Substitutions in an antibody Fv against UPF0250 protein ENI98_02505

The target is UPF0250 protein ENI98_02505 from a Gammaproteobacteria bacterium: MSTENTLFEFPCEFPLKVMGRHAGEFENHVRQIVARHVDEAEILESKSRPSNNGNFLSVTVIIQAQSKQQLDRIYLDLNASNAVLMTL

The starting Fv, with each chain numbered sequentially, is: VH: QVQLQQSGPGLVKPSQTLSLTCAISGDSLDSSGIFRNWIRQSPSRGLEWLGRIYPLIPDFNDYALSVKSRITINPDTSKNQFSLQLNSVTPEDTAVYYCARERYTIWTYEFIWGQGTLVTVSS VL: DIQMTQSPSSLSASVGDRVTITCRASQTVSILLAWYQQKPGKAPKLLIYATSKLQSGVPSRFSGSGSGTDFTLTISSLQPEDFATYYCQQYLDPLTFGQGTKVEIK

Folding the sequences together gives this model.
């Protein structure tokens, strides 16, 4: 994932948006992945919303991101999860 | 040079179904990170988001609570189009209807609107 | 749904004035707040995303600030072409617009 965008300076608030099937512990699974790379005090907000038919869950975890490298590692772990259908 | 071209009737009778189509050029309907939206605008309600779909994930849709019981948004990948159906319309559904391309990435946000279609609901 | 409330609903100002429009969310939307300009007969145009990031081609007299629930659009020196209606929009979950603020030039 490229971060050649000069409009963002770290630290900054960054919304991690992740979609998966609304089954079991998906929101908690996402939060656990994020927590591997982000101190608890820097996980600012966590919300989820089911799709209209209830089959999918959109999870948003808002963090205080410290660097591009931190974000890259989070996205690598999220994308490696079989439970994750998509990251934004 | 992504373009959204809307089509559909501008006059609909009360209790009937409002149907509009949004044709896409310069972009693929099911592109990654792209949501397909419908919004309407009237003098009394301003801009009102109606709903969206994410074509890459079939059956993923979000509808506004105010219209959830009456709205359907469908993709048509073979025609590179998506549609709006709003059932059981009343004159309060009179508005300019917009389709829109919402691109969400980790770094940017983009919202490109169609030209708008005035739909009048009257007998 | 997250409700967005703008104020004022309309204002009049002179060319060169500093104009401030506020937007309040019913719950936190973090920084996921956009501002749009709409002129009569046209679709809205995105000015600002992520609270403060100017879209390409938008003049630097436009700026945005805020976070969480309270947001501000500022036009530092109003120009005649800035006569328009301005809308805020949250895109955290899923999407809602403010009621709009009409800016009229005296």

All structures and binding outcomes here are computed predictions, and none comes from an experiment.

Light-chain Lys53 rests on target Leu7 and Phe8, while light-chain Tyr91 grazes target Lys17. Is binding lower or higher after Lys53Leu and Tyr91Asn?

Prediction: Lower. Leu53 makes no lasting contact, and Asn91 still only grazes Lys17. Leucine may be too short to reach the patch that lysine covers, though either substitution could be responsible.

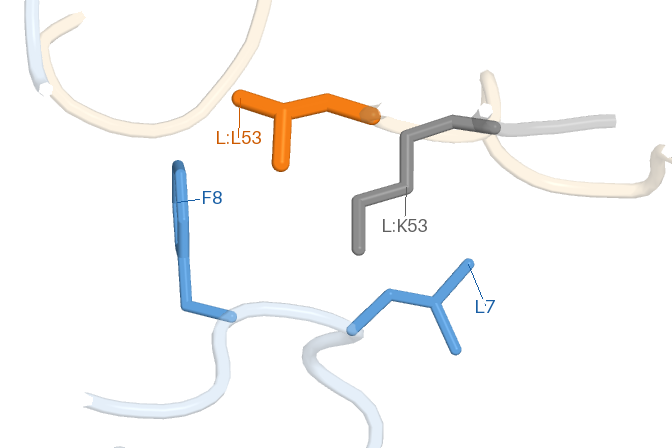
Light-chain Lys53Leu beside target Leu7 and Phe8, with the old side chain gray, the new one orange and target residues blue. These views use one predicted model apiece and draw its polar contacts as dashes; only those that persist from model to model count as bonds in the text.

Heavy-chain Tyr104 lies against target Lys17 and Leu88, and light-chain Asp93 forms a salt bridge with target Arg49. What do Tyr104Lys and Asp93Ser do to affinity?

Prediction: Affinity decreases sharply. The complex has no reliable modelled arrangement, so new contacts cannot be read. Both substitutions make the binder more positive opposite positive target residues, and repulsion between Lys104 and Lys17 is a plausible cause.

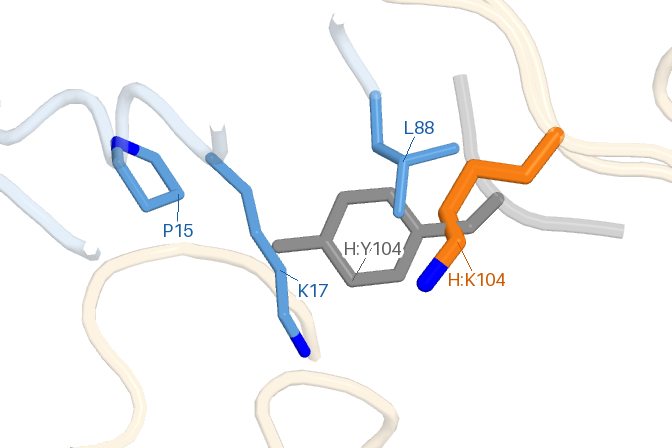
Heavy-chain Tyr104Lys with target Pro15, Lys17 and Leu88.

Heavy-chain Ile57 touches target Phe56. Light-chain Leu92 sits on target Lys47 and Thr60, with a backbone hydrogen bond to Lys17. Would Ile57Val and Leu92Phe tighten or loosen the grip?

Prediction: Neither, likely. Val57 still meets Phe56, and Phe92 keeps leucine's contacts and adds target Ile62, which light-chain Ser30 gives up. These hydrophobic exchanges seem tolerated, and the starting design remains the parent.

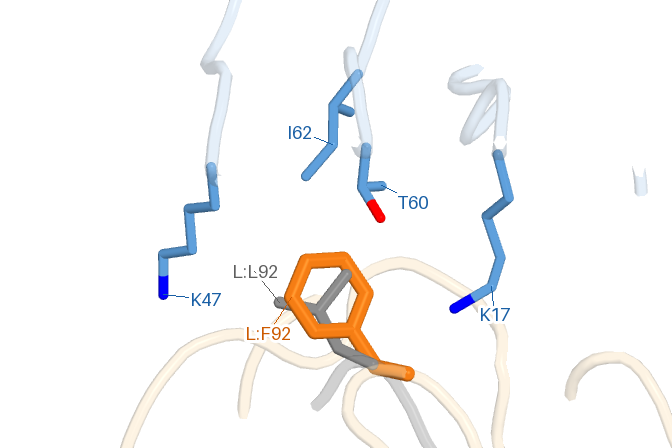
Light-chain Leu92Phe with target Lys17, Lys47, Thr60 and Ile62.

Heavy-chain Tyr104 covers target Lys17 and Leu88. Light-chain Gln27 hydrogen-bonds to target Lys47, and light-chain Thr28 brushes Glu45 and Lys47. Is binding lower or higher after Tyr104Leu, Gln27Tyr and Thr28Asn?

Prediction: Neither; essentially the same. Leu104 keeps only Leu88. Tyr27 lies against Lys47 and hydrogen-bonds to Glu45, which Asn28 also touches. Gains and losses may cancel, and position 104 apparently need not be aromatic.

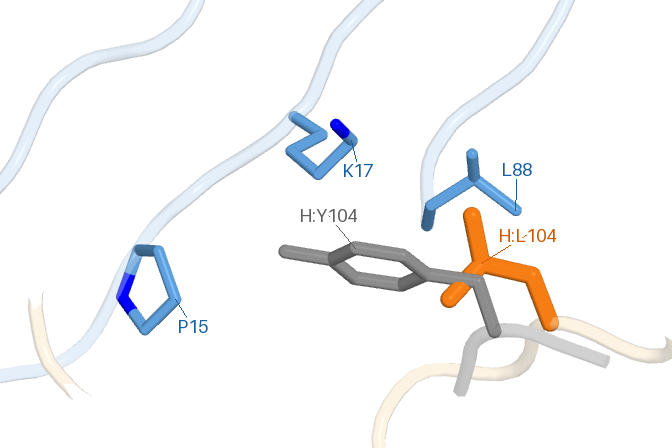
Heavy-chain Tyr104Leu with target Pro15, Lys17 and Leu88.

Light-chain Ile31 and Leu32 rest on target Glu13 and Pro15 respectively, while heavy-chain Thr108 has no stable partner. How does affinity respond to Ile31Lys, Leu32Gly and Thr108Ala?

Prediction: Affinity decreases. Lys31 hardly reaches Glu13 despite their opposite charges, and neither Gly32 nor Ala108 engages the target. Stripping hydrophobic cover from this target strand probably accounts for the loss.

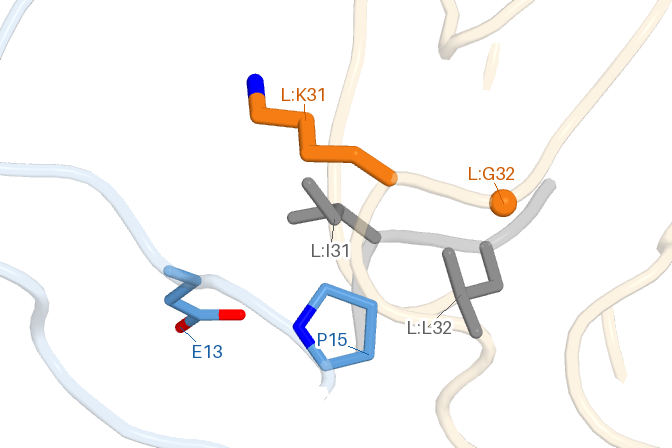
Light-chain Ile31Lys and Leu32Gly with target Glu13 and Pro15.

Heavy-chain Trp107 leans on target Phe8, and light-chain Pro94 on target Arg49. Would Trp107Tyr and Pro94Leu tighten or loosen the grip?

Prediction: Tighten it. Tyr107 keeps Phe8, adds target Phe14 and Lys68, and hydrogen-bonds to Asp72, while Leu94 stays on Arg49. The smaller ring and its hydroxyl seem to suit a site with both aromatic and charged walls, although Leu94 may contribute. This variant becomes the parent.

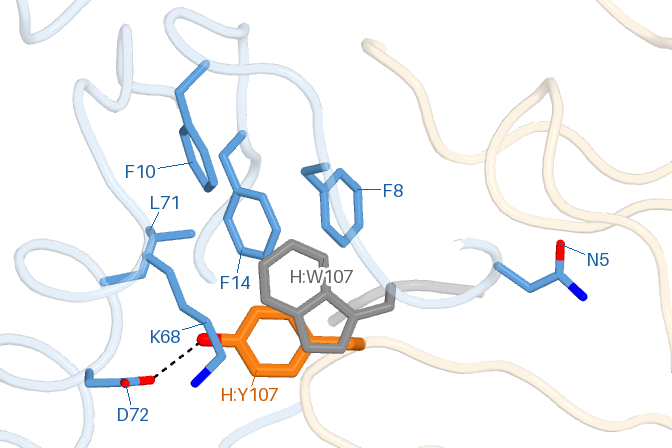
Heavy-chain Trp107Tyr with target Phe8, Phe14, Lys68, Leu71 and Asp72.

Heavy-chain Tyr54 touches target Met86. Light-chain Ile31 now lies on target Phe8 and Pro15, and light-chain Leu94 on Arg49. Is binding lower or higher after Tyr54Trp, Ile31Asn and Leu94Tyr?

Prediction: Much lower. Trp54 moves to target Met19 and Leu88, Asn31 merely skims Glu13, and Tyr94 hydrogen-bonds to Arg49. The binder shifts, breaking backbone hydrogen bonds from heavy-chain Asp59 to target Asn53 and from heavy-chain Asn61 to target Asn52. Bulkier rings may displace it, while the polar Asn31 gives up hydrophobic packing.

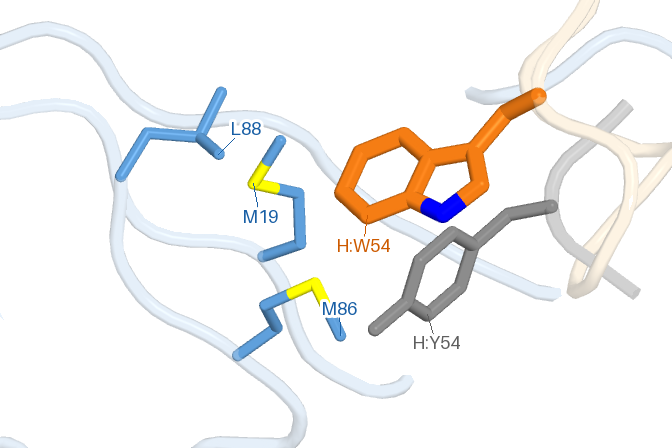
Heavy-chain Tyr54Trp with target Met19, Met86 and Leu88.

Heavy-chain Asp59 has a backbone hydrogen bond to target Asn53, and heavy-chain Ile106 sits against target Tyr75. What is the effect of Asp59Glu and Ile106Leu on affinity?

Prediction: Affinity decreases sharply. Leu106 keeps Tyr75, and Glu59 hydrogen-bonds to target Ser51, Asn52, Asn53 and Asn55, but heavy-chain Asn61 loses its bonds to Asn52. The longer acid may disturb the pairing with this loop, though the contacts do not explain so large a drop.

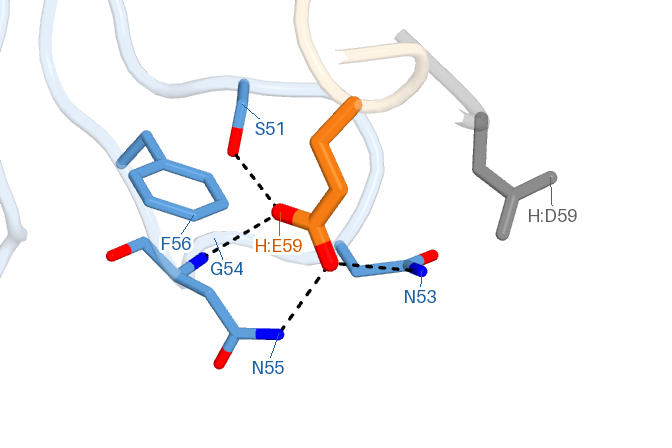
Heavy-chain Asp59Glu with target Ser51, Asn53, Asn55 and Phe56, the old binder overlaid on the new pose.

Heavy-chain Tyr54 rests on target Met86, while light-chain Ser30 hydrogen-bonds to target Glu13 and touches Pro15. Would Tyr54Val and Ser30His tighten or loosen the grip?

Prediction: Loosen it. Val54 still reaches Met86, and His30 keeps the Glu13 bond while trading Pro15 for target Ile62. However, heavy-chain Phe35 leaves Met86 and heavy-chain Asp59 loses its bond to target Asn53, so Tyr54 may help position its neighbours.

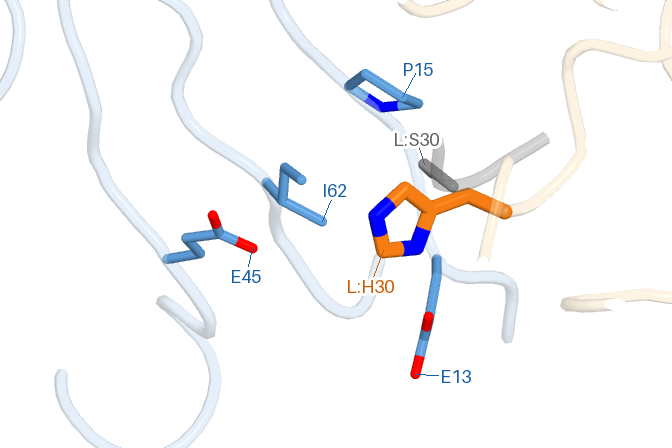
Light-chain Ser30His with target Glu13, Pro15, Glu45 and Ile62.

Heavy-chain Ile106 touches target Tyr75, light-chain Ser30 meets target Glu13 and Pro15, and light-chain Leu92 has its backbone bond to target Lys17. Is binding lower or higher after Ile106Pro, Ser30Val and Leu92Phe?

Prediction: Higher. Pro106 adds target Leu88, and heavy-chain Tyr107 gains target Leu71 and Tyr75. Val30 gives up the hydrogen bond but covers Glu13, Pro15 and Ile62. Phe92 keeps its bond and spreads over target Pro15, Lys47, Thr60 and Ile62. Since Leu92Phe earlier brought no gain alongside heavy-chain Ile57Val, the benefit may depend on Val30's packing or on proline shaping the loop. This variant is the new parent.

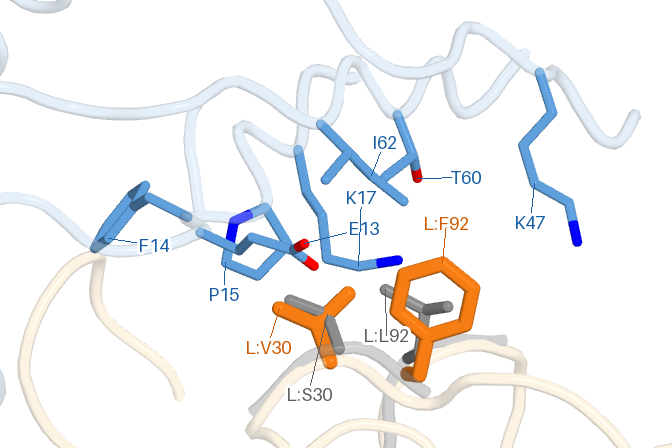
Light-chain Leu92Phe and Ser30Val with target Glu13, Pro15, Lys17, Lys47, Thr60 and Ile62.

Heavy-chain Arg52 sits near the like-charged target Arg49. Light-chain Leu32 covers target Pro15, and light-chain Leu94 covers Arg49. How does affinity change with Arg52Ser, Leu32Ser and Leu94Gly?

Prediction: Affinity decreases. Ser52 and Gly94 have no lasting contacts, Ser32 scarcely meets Pro15, and heavy-chain Asn61 loses its backbone bond to target Asn52. Any relief from repulsion seems outweighed by lost packing.

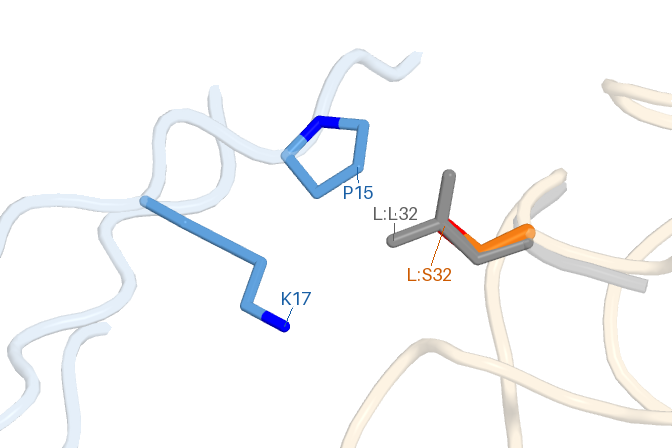
Light-chain Leu32Ser with target Pro15 and Lys17.

Heavy-chain Thr108 just brushes target Leu7, and light-chain Asp93 pairs with target Arg49. Would Thr108Tyr and Asp93Glu tighten or loosen the grip?

Prediction: Neither, likely. Tyr108 finds no partner, and Glu93 drops the salt bridge and only grazes target Lys47. That bridge thus appears dispensable when the negative charge stays.

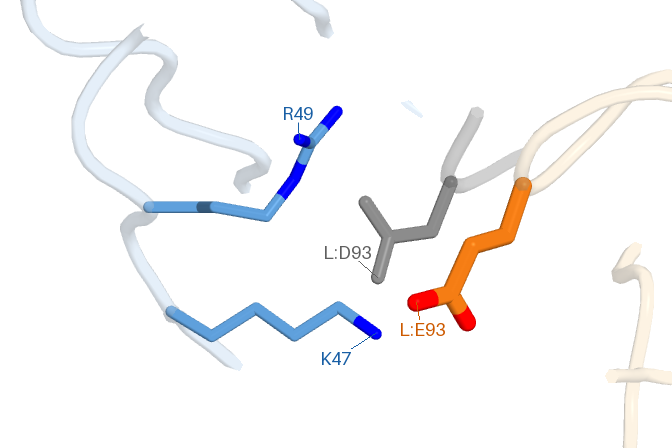
Light-chain Asp93Glu with target Lys47 and Arg49.

Heavy-chain Arg103 and Phe111 and light-chain Thr51 have no sustained contact with the target. Is binding lower or higher after Arg103Phe, Phe111Met and Thr51Ala?

Prediction: Neither; essentially the same. The new residues also stay clear of the target, which probably explains the indifference.

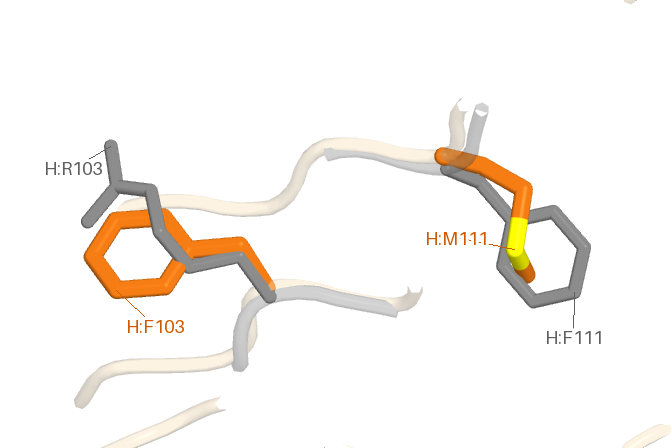
Heavy-chain Arg103Phe and Phe111Met, with no target residue near enough to draw.

Heavy-chain Phe60 lies on target Met19, Ser51 and Phe56. Light-chain Val30 covers target Glu13, Pro15 and Ile62, and light-chain Leu94 rests on Arg49. What do Phe60Tyr, Val30His and Leu94Phe do to affinity?

Prediction: Affinity decreases. Tyr60 and Phe94 keep the same partners, but His30 leaves Glu13 and Pro15 to hydrogen-bond with target Glu45. Heavy-chain Asp62 also loses its salt bridge to Arg49. Histidine may fit position 30 poorly, or the ring at 94 may crowd Arg49.

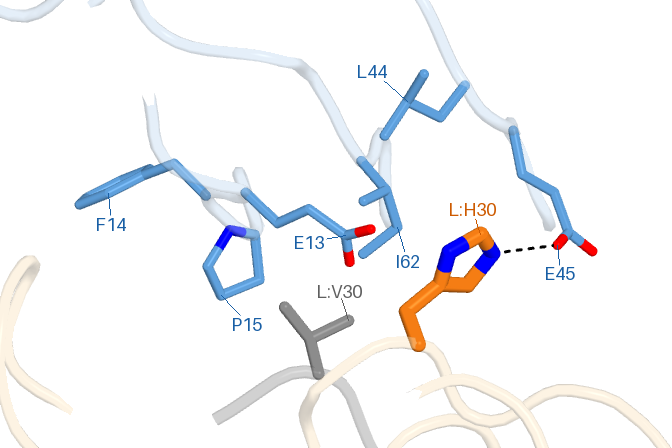
Light-chain Val30His with target Glu13, Pro15, Glu45 and Ile62.

Heavy-chain Gly33 has no lasting contact, heavy-chain Ile57 touches target Phe56 and Leu85, and heavy-chain Tyr104 lies against target Lys17 and Leu88. Would Gly33Asn, Ile57Val and Tyr104Glu tighten or loosen the grip?

Prediction: Tighten it. Asn33 hydrogen-bonds to the backbone of target Thr87, Val57 keeps only Phe56, and Glu104 forms a salt bridge with Lys17 while staying on Leu88. Charge matching would fit the variants with lysine, leucine and glutamate at 104, although Asn33 may share the credit. This variant is kept.

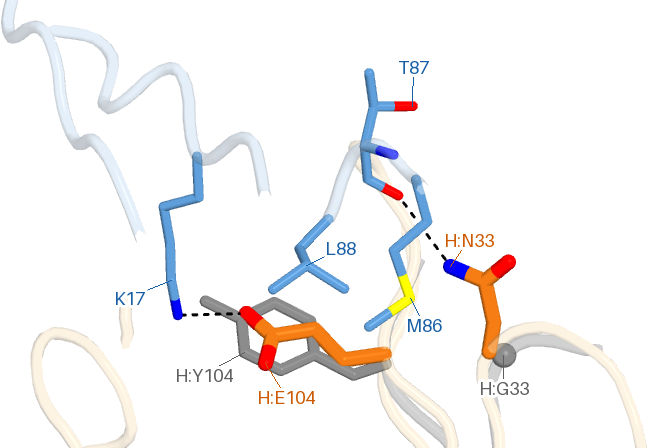
Heavy-chain Tyr104Glu and Gly33Asn with target Lys17, Met86, Thr87 and Leu88.

That variant is the best overall, predicted to bind far better than the start through a confidently modelled interface. It carries heavy-chain Gly33Asn, Ile57Val, Tyr104Glu, Ile106Pro and Trp107Tyr, and light-chain Ser30Val, Leu92Phe and Pro94Leu.

Its sequence is: VH: QVQLQQSGPGLVKPSQTLSLTCAISGDSLDSSNIFRNWIRQSPSRGLEWLGRIYPLVPDFNDYALSVKSRITINPDTSKNQFSLQLNSVTPEDTAVYYCARERETPYTYEFIWGQGTLVTVSS VL: DIQMTQSPSSLSASVGDRVTITCRASQTVVILLAWYQQKPGKAPKLLIYATSKLQSGVPSRFSGSGSGTDFTLTISSLQPEDFATYYCQQYFDLLTFGQGTKVEIK

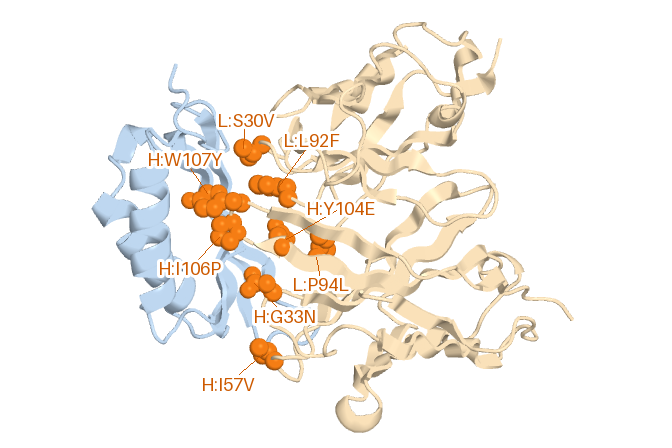
The final complex, with the target pale blue, the binder pale orange and side chains that differ from the start as orange spheres.

What, then, does this target want? Bearing in mind that every substitution came with others, the predictions favor hydrophobic cover over target Phe8, Phe14, Pro15 and Ile62, supplied by light-chain Val30, Ile31, Leu32 and Phe92, with light-chain Lys53 reaching target Leu7 and Phe8. They favor proline at heavy-chain 106 against target Tyr75 and Leu88, and tyrosine at heavy-chain 107, where it both packs and hydrogen-bonds to target Asp72.

They also favor acids facing the target's positive strands: heavy-chain Glu104 at Lys17, and heavy-chain Asp62 and light-chain Asp93 near Arg49. Heavy-chain Phe35, Tyr54 and Phe60 cover target Met19, Met86 and Phe56, while heavy-chain Asn33, Asp59 and Asn61 supply hydrogen bonds to target Thr87, Asn53 and Asn52.

The predictions argue against lysine at heavy-chain 104, glutamate at heavy-chain 59, and tryptophan or valine at heavy-chain 54. In the light chain, they disfavor histidine at 30, small or polar residues at 31 and 32, and glycine or an aromatic ring at 94.